Shaping a minibinder against an anti-sigma factor antagonist

The surface this binder covers is formed by helices and neighboring loops of an anti-sigma factor antagonist from Streptosporangiales. It mixes hydrophobic side chains with polar and charged ones, and a helical minibinder of 94 residues lies across it. All structures and outcomes here come from a computer model, so they are plausible predictions that no experiment has checked.

Target sequence: MIPAFDVQRWNNGPCVIVRAAGELDMAVAPRLRAEVDRALETPGHPCLVMDLTEVPFCDSVGLGILVGALTRIRDTHGRLILVVGPGMITHLLTITNLNRHFETCGSLREALDAAA

Starting binder: SDEEKKEIKEEVLRILRKFEKAFEEQGNDPGLDLAKFLIDQLENEDFSKEQLEELRILLRVFKLYMENKPKTPEKQKKILKELEKKEKKKKKKK

Folding the sequences together gives this model.
Amino acid sequence: MIPAFDVQRWNNGPCVIVRAAGELDMAVAPRLRAEVDRALETPGHPCLVMDLTEVPFCDSVGLGILVGALTRIRDTHGRLILVVGPGMITHLLTITNLNRHFETCGSLREALDAAA
Amino acid sequence: SDEEKKEIKEEVLRILRKFEKAFEEQGNDPGLDLAKFLIDQLENEDFSKEQLEELRILLRVFKLYMENKPKTPEKQKKILKELEKKEKKKKKKK
């Protein structure tokens, strides 16, 4: 059976993009964290873009990965942009007041433009 | 009021510290990161009463989710919907 969760990482200009698809829970969290770690260790790309538009579900583990990335970017890289649409992640960010801490965009194009 | 806001904040912190202990015991590092971040946020930033009320609801939902850990995504959505329904009934109280 093919896993319902997918993570991709690539570079675009000043950014490293990590895009996730599928439900983000404890079972798949290590895969996302590994790609975030690799992105944060990439020299010459001061901006991490996390595209979560295809993540329909996220729990405390998923929010924790986002928080971990934010903490590390403050220490090492400088900019983290979340790409989120209407849905559960945006709702969770608003309820937790985490939306005050994250720079967010509605599309990957918008995020790449903001980072240029 | 300021006193109601303080009471809600204290309850939210108590729940978060219990999460912190549970996540640490489980080896749940992302959950532990979230709990520590939210505790720090509450201690160093100003939250409105409404924000604290919503956060309290979310944390109670997460607690029930963890205690009833559903085996499927459908059950996860069902639990979350049930809790949202209960909170909507509270807001419509006259």

Each mutant is made from the working design, the best binder so far, and compared with it. Edits always refer to binder residues.

What happens with L55A+F62N+Y65L+L80Q? Binder Leu55 rests on target Thr96, Phe62 on target Ser60 and Leu63, and Leu80 on target Met88, while Tyr65 grazes target Phe57 and Asp59.

Result: Computed binding goes down. None of the replacements keeps a lasting contact, although binder Lys77 reaches target Phe57. Lost hydrophobic coverage is the likely cause, but no single edit can be blamed.

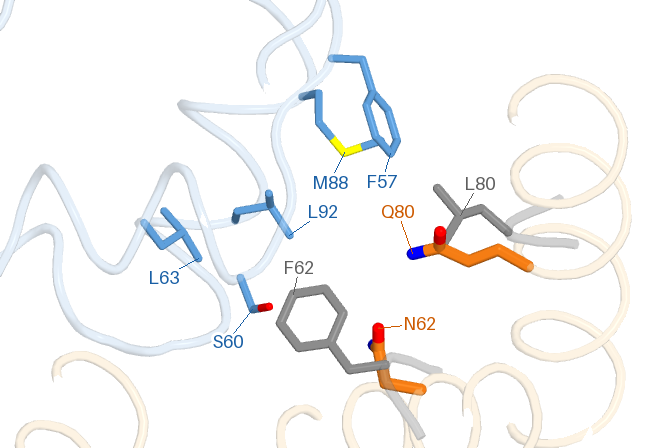
F62N and L80Q near target Phe57, Ser60, Leu63, Met88 and Leu92, with old side chains gray, new ones orange and target residues blue. Each close-up shows one of several predicted models, with close polar atoms joined by dashes; a bond that most other predictions lack is treated as absent in the text.

What does L55V do on its own? The leucine, in the binder's third helix, leans on target Thr96.

Result: The edit is computed to be unfavorable. Valine only brushes target Ile95 and Thr96. It is still hydrophobic but one carbon shorter, so reach probably matters here.

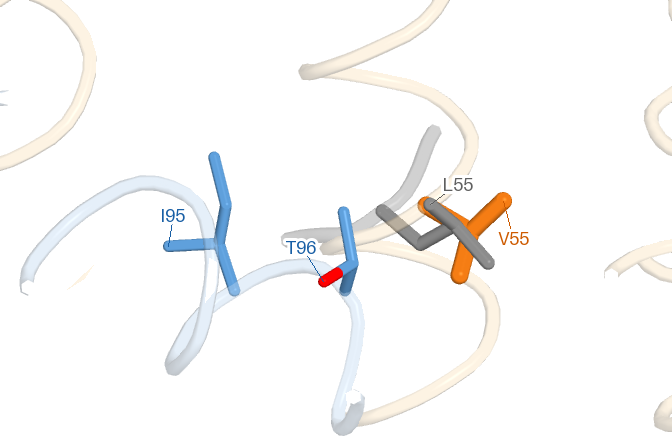
L55V beside target Ile95 and Thr96.

How does L34A fare? Binder Leu34, in the second helix, sits against target Ser60 and Leu63.

Result: Predicted binding is much weaker, and the model cannot place the binder reliably. Cutting leucine back to a methyl group probably leaves a gap in the hydrophobic center of the interface.

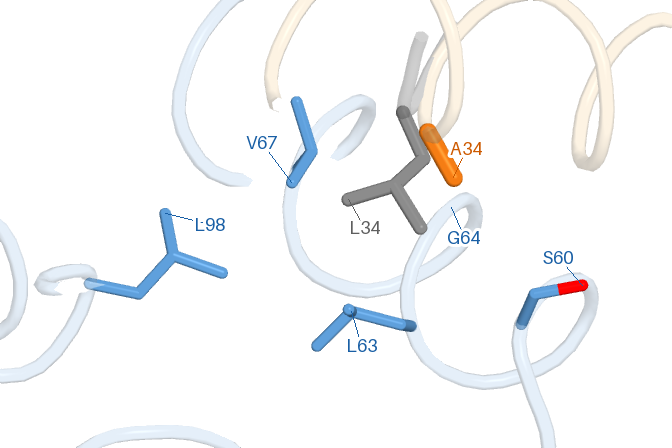
L34A among target Ser60, Leu63, Gly64, Val67 and Leu98.

What about Q41R? Binder Gln41 forms a hydrogen bond with target His101.

Result: Computed binding hardly moves. Arginine lies against His101 instead, and binder Asp46 gains a backbone hydrogen bond to target Asn97. The original bond appears replaceable. The starting sequence remains the working design.

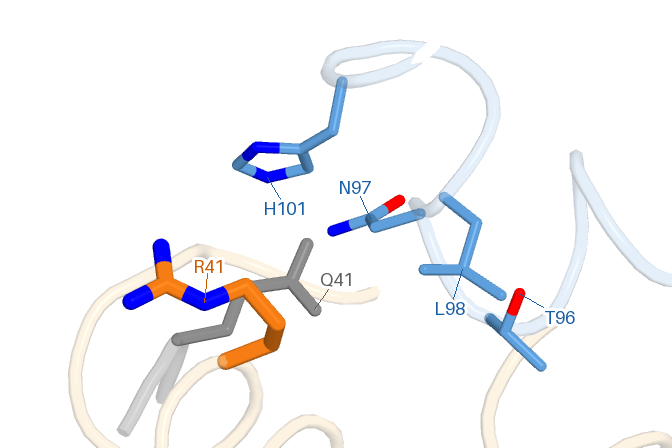
Q41R with target Thr96, Asn97, Leu98 and His101.

What comes of E84Y? Binder Glu84, in the fourth helix, has no lasting contact with the target.

Result: Predicted binding is stronger, and this becomes the working design. Tyrosine lies against target His91 and Ile95 and hydrogen bonds to the histidine. Binder Asp29 also gains a salt bridge with target Arg33, and Lys77 meets target Phe57. A ring with a polar tip seems well suited to this partly hydrophobic surface.

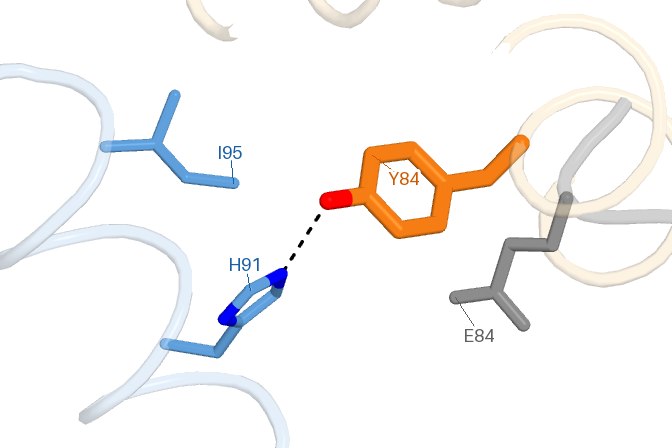
E84Y near target His91 and Ile95, with the old binder overlaid on the new pose.

What is the effect of P30A? Binder Pro30 nestles against target Arg33, Val61, Gly64 and Ile65.

Result: Predicted binding is about the same. Alanine keeps only Val61 and Gly64, and binder Tyr84 loses its packing against target His91 and Ile95. The contacts do not explain why these losses cost so little. Proline stays.

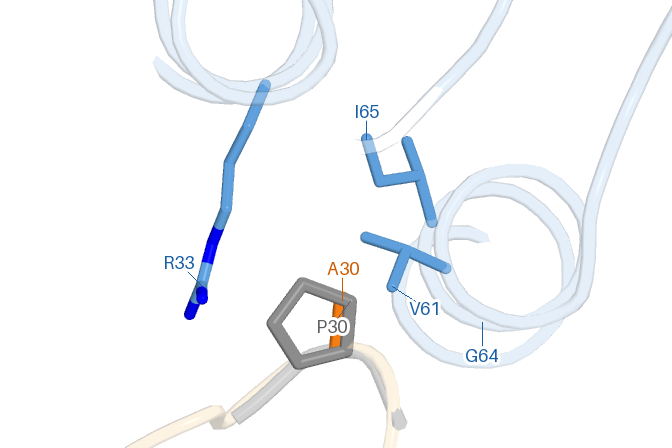
P30A facing target Arg33, Val61, Gly64 and Ile65.

Where does L38H lead? Binder Leu38 touches target Leu98.

Result: Computed binding goes down sharply. Histidine still meets Leu98 and adds a hydrogen bond to the backbone of target Thr96. However, binder Gln51, Glu54 and Leu55 lose their contacts with target Asn97, Ile95 and Thr96, respectively. A polar ring in this hydrophobic spot may unsettle the neighboring helix, at a cost the new bond cannot repay.

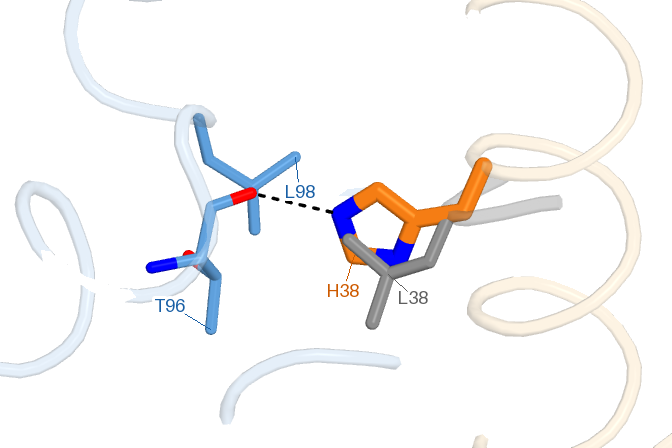
L38H beside target Thr96 and Leu98.

How does the design respond to E45M? Binder Glu45, in a loop, makes a salt bridge with target Arg100 and a hydrogen bond with target His101.

Result: The change is computed to be unfavorable. Methionine only skims target Asn97 and Arg100, and binder Gln41 loses a hydrogen bond to the Asn97 backbone. An uncharged, greasy side chain probably cannot replace a carboxylate at this basic edge.

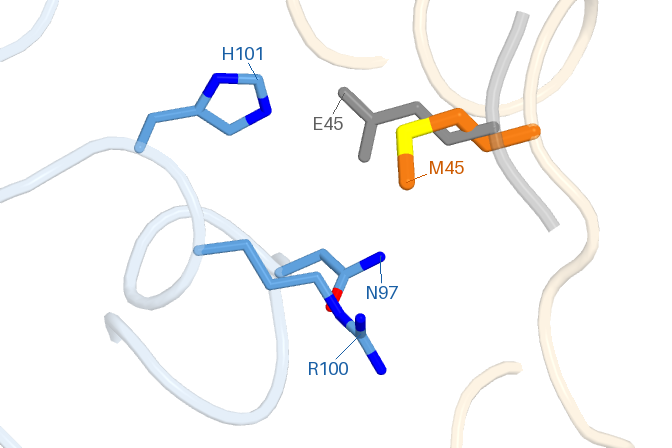
E45M near target Asn97, Arg100 and His101.

What follows from K69A? Binder Lys69, in the third helix, has no regular partner on the target at this stage.

Result: Computed binding is essentially unchanged. Alanine finds no partner either, and binder Phe62 lets go of target Asp59. The lysine seems to contribute little in this pose, but it stays in the working design.

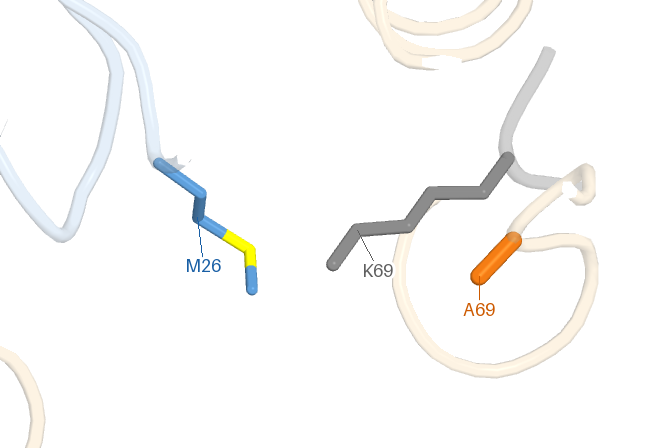
K69A with target Met26.

What does K88I bring? Binder Lys88, in the fourth helix, makes only glancing contact with target His91.

Result: Predicted binding is much stronger, and the edit is carried forward. Isoleucine settles against target Leu92, which binder Phe62 now reaches too. Binder Tyr65 closes on target Phe57 and Lys81 pairs with target Asp25, while a few other contacts drop away. Replacing a flexible, charged side chain with a hydrophobic one probably lets the third and fourth helices seat better.

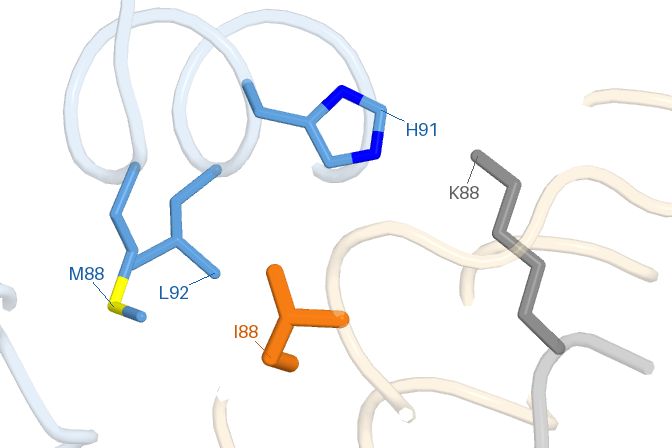
K88I near target Met88, His91 and Leu92, with the old binder overlaid on the new pose.

What does P30A do now that binder Ile88 is present? Here the proline touches target Val61, Gly64 and Ile65.

Result: This time the edit is computed to be strongly unfavorable. Alanine loses Ile65, and the contacts that binder Phe62, Tyr65 and Lys81 just gained disappear. Proline may help hold this particular arrangement. Since the same edit was neutral earlier, its effect appears to depend on the rest of the binder.

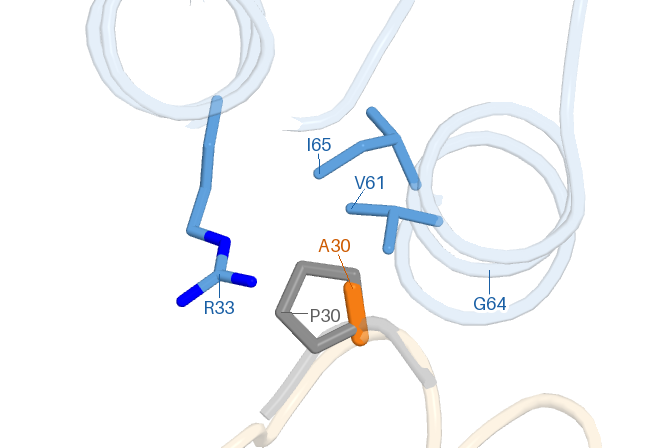
P30A in the Ile88 background, with target Arg33, Val61, Gly64 and Ile65.

And the combination D29E+P30A+L83A+K91F? Binder Asp29 has a salt bridge with target Arg33, and Pro30 touches target Val61, Gly64 and Ile65. Binder Leu83 and Lys91 make no lasting contact.

Result: Computed binding goes up, and all four edits enter the working design. Glu29 keeps the salt bridge and also lies along Arg33, while Ala30 retains all of proline's partners. Phe91 reaches target Ile95, and Ala83 stays clear of the target. The longer acid and the new ring may offset the loss of proline, but their shares cannot be separated.

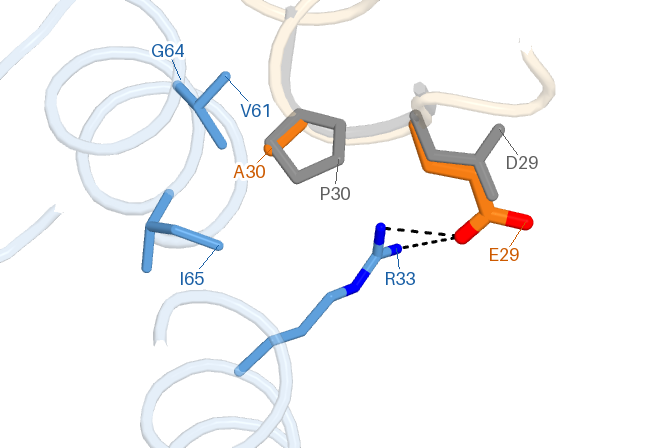
P30A and D29E by target Arg33, Val61, Gly64 and Ile65.

What changes with K94Q? Lys94, the binder's C-terminal residue, has no firm contact with the target.

Result: Predicted binding holds level. Glutamine touches target Thr94, but a contact from a presumably mobile chain end seems to add little. The edit is not kept.

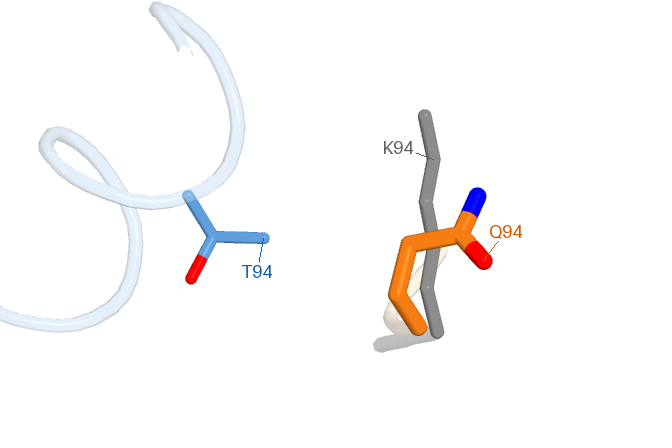
K94Q beside target Thr94.

How does F19M+F37Y+F62E+K69P turn out? Binder Phe19 stays off the target, whereas Phe37 covers target Val67, Leu70, Leu98 and His101. Binder Phe62 contacts target Ser60, Leu63 and Leu92, and Lys69 now has a salt bridge with target Asp25.

Result: Computed binding falls steeply. Tyr37 gains hydrogen bonds to the target backbone from Thr96 to Leu98 but loses Leu70. Glu62 keeps only a hydrogen bond to Ser60, Pro69 loses the salt bridge, and Met19 just grazes Ser60. A charge beside target leucines and a proline in a helix are both plausible culprits, though neither is tested alone.

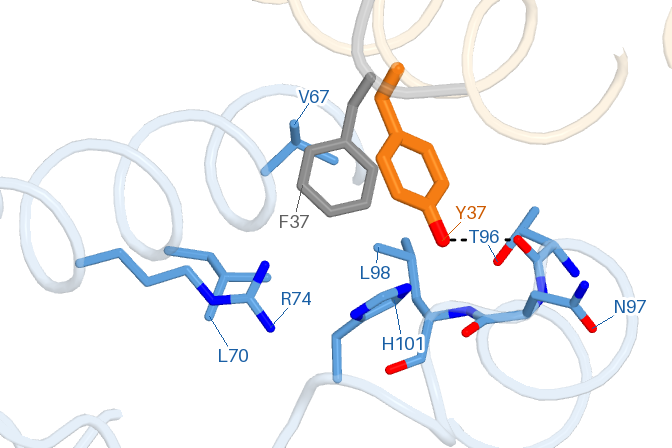
F37Y with target Val67, Leu70, Arg74, Thr96, Asn97, Leu98 and His101.

What about F37Y+Q51L+E54Q+F62L? The two binder phenylalanines have the contacts just described. Binder Gln51 hydrogen bonds to target Asn97, and Glu54 lightly touches target Ile95.

Result: Predicted binding is far weaker, with no trustworthy placement of the binder and so no contacts to interpret. This mutant and the previous one both alter Phe37 and Phe62. That suggests the pair matters, without showing that tyrosine at 37 is harmful by itself.

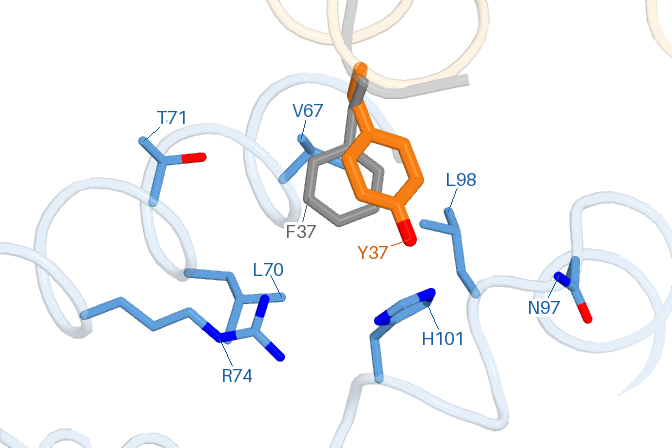
F37Y amid target Val67, Leu70, Thr71, Arg74, Asn97, Leu98 and His101.

What does Q41I do? Binder Gln41 now lies against target Asn97 and hydrogen bonds to the backbone of target Thr96 and Asn97.

Result: The edit is computed to be roughly neutral. Isoleucine gives up those bonds and rests on target His101, as arginine did. The position seems to accept quite different chemistries, and glutamine stays.

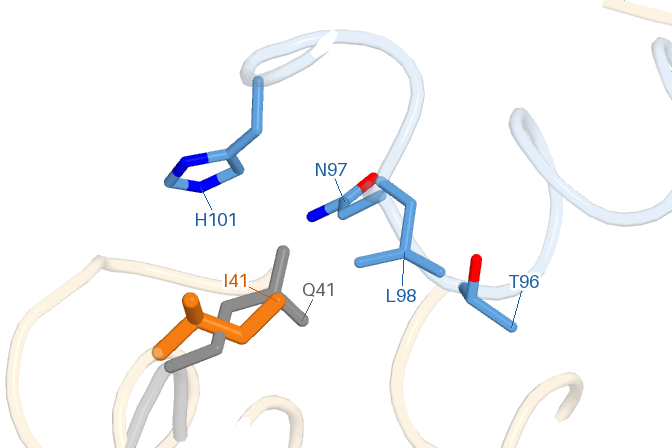
Q41I with target Thr96, Asn97, Leu98 and His101.

How does E45D compare? Binder Glu45 still makes its salt bridge with target Arg100 and its hydrogen bond with target His101.

Result: Computed binding shows little change, so glutamate is retained. Aspartate keeps the bond to His101 and touches Arg100 without a salt bridge, while nearby hydrogen bonds reshuffle. Taken with the methionine mutant, this suggests that an acidic, hydrogen-bonding group matters more than its exact reach.

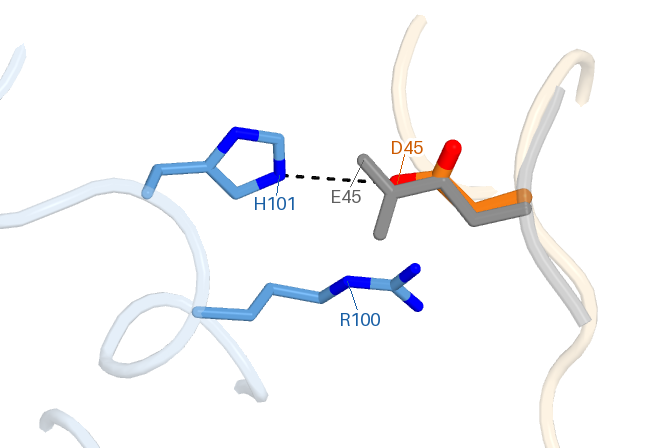
E45D beside target Arg100 and His101.

What happens with P73L? Binder Pro73 sits in the loop between the third and fourth helices, with no lasting target contact.

Result: Predicted binding is much weaker. Leucine reaches target Met26, and binder Lys77 pairs with target Glu23 and Asp25. But binder Phe62 loses target Leu92, Tyr65 loses target Phe57, and Lys69 loses its salt bridge. The rigid proline probably shapes the turn that positions these helices.

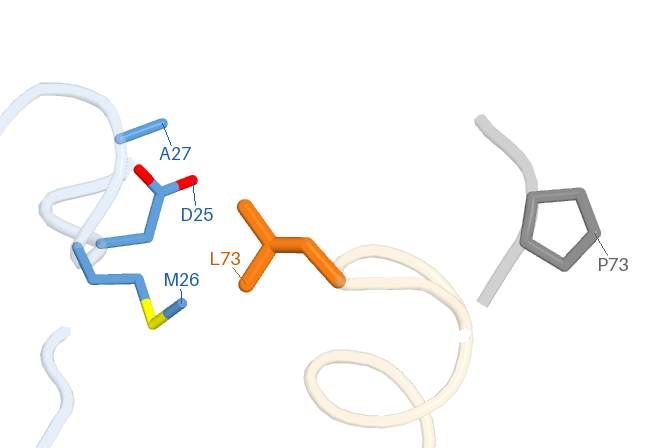
P73L near target Asp25, Met26 and Ala27, with the old binder overlaid on the new pose.

What comes of D33E+Y65M+M66N+I88Q? Binder Asp33 lies against target Gly68, Tyr65 against target Phe57 and Asp59, and Ile88 against target Leu92. Binder Met66 brushes target Ser60.

Result: The set is computed to be highly unfavorable. Glu33 gains a salt bridge with target Arg33, but Met65 only skims Phe57, and Asn66 and Gln88 have no lasting partners. Binder Phe62 also loses Leu92. This looks like a reversal of the packing that came with K88I, although any of the edits could contribute.

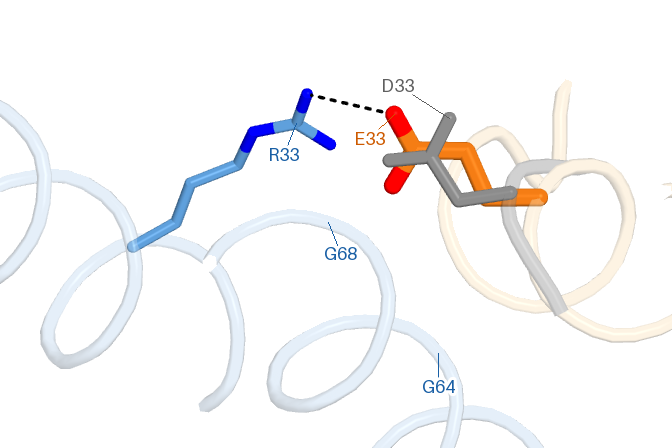
D33E near target Arg33, Gly64 and Gly68.

The best design overall carries D29E+P30A+L83A+E84Y+K88I+K91F. Its predicted binding is far stronger than that of the starting binder, and the model is confident in its interface.

Final binder: SDEEKKEIKEEVLRILRKFEKAFEEQGNEAGLDLAKFLIDQLENEDFSKEQLEELRILLRVFKLYMENKPKTPEKQKKILKEAYKKEIKKFKKK

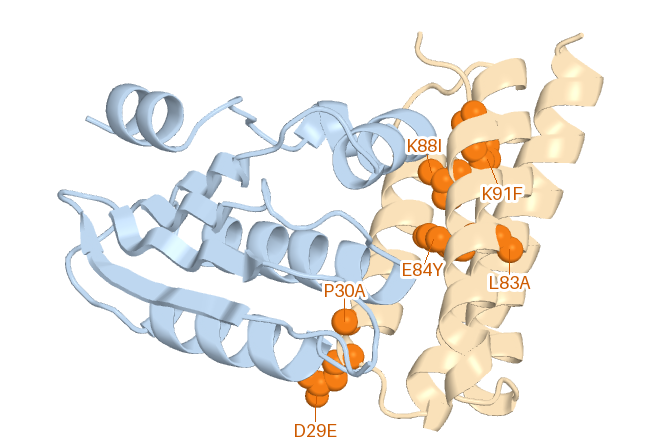
The whole final complex, with the target pale blue, the binder pale orange and side chains that differ from the start as orange spheres.

So what does this target want? The predictions favor a hydrophobic center, with binder Leu34 against target Leu63, Leu38 against target Leu98, and Leu55 against target Thr96. Binder Phe37 and Phe62 add broad aromatic coverage, though they were changed only in groups. Target Leu92 and Ile95 are covered by binder Leu58, Ile88 and Phe91, and isoleucine at 88 gives the largest predicted gain. Tyrosine is favored over glutamate at binder position 84, where it ends up against target Phe57, Cys58, Asp59 and Met88, away from its first partners.

At the edges, the modelled complex matches charges. Binder acids at 29 and 45 face target Arg33 and Arg100, and binder Lys69, Lys81 and Lys85 face the acidic patch of target Glu23 and Asp25. Binder positions 41 and 94 tolerate the edits tried, while the choice between proline and alanine at 30 depends on context.

The predictions argue against shortening the central leucines, putting polar groups in their place, removing the acid at binder position 45, or replacing binder Pro73. A new hydrogen bond or salt bridge is not expected to make up for disturbed hydrophobic packing.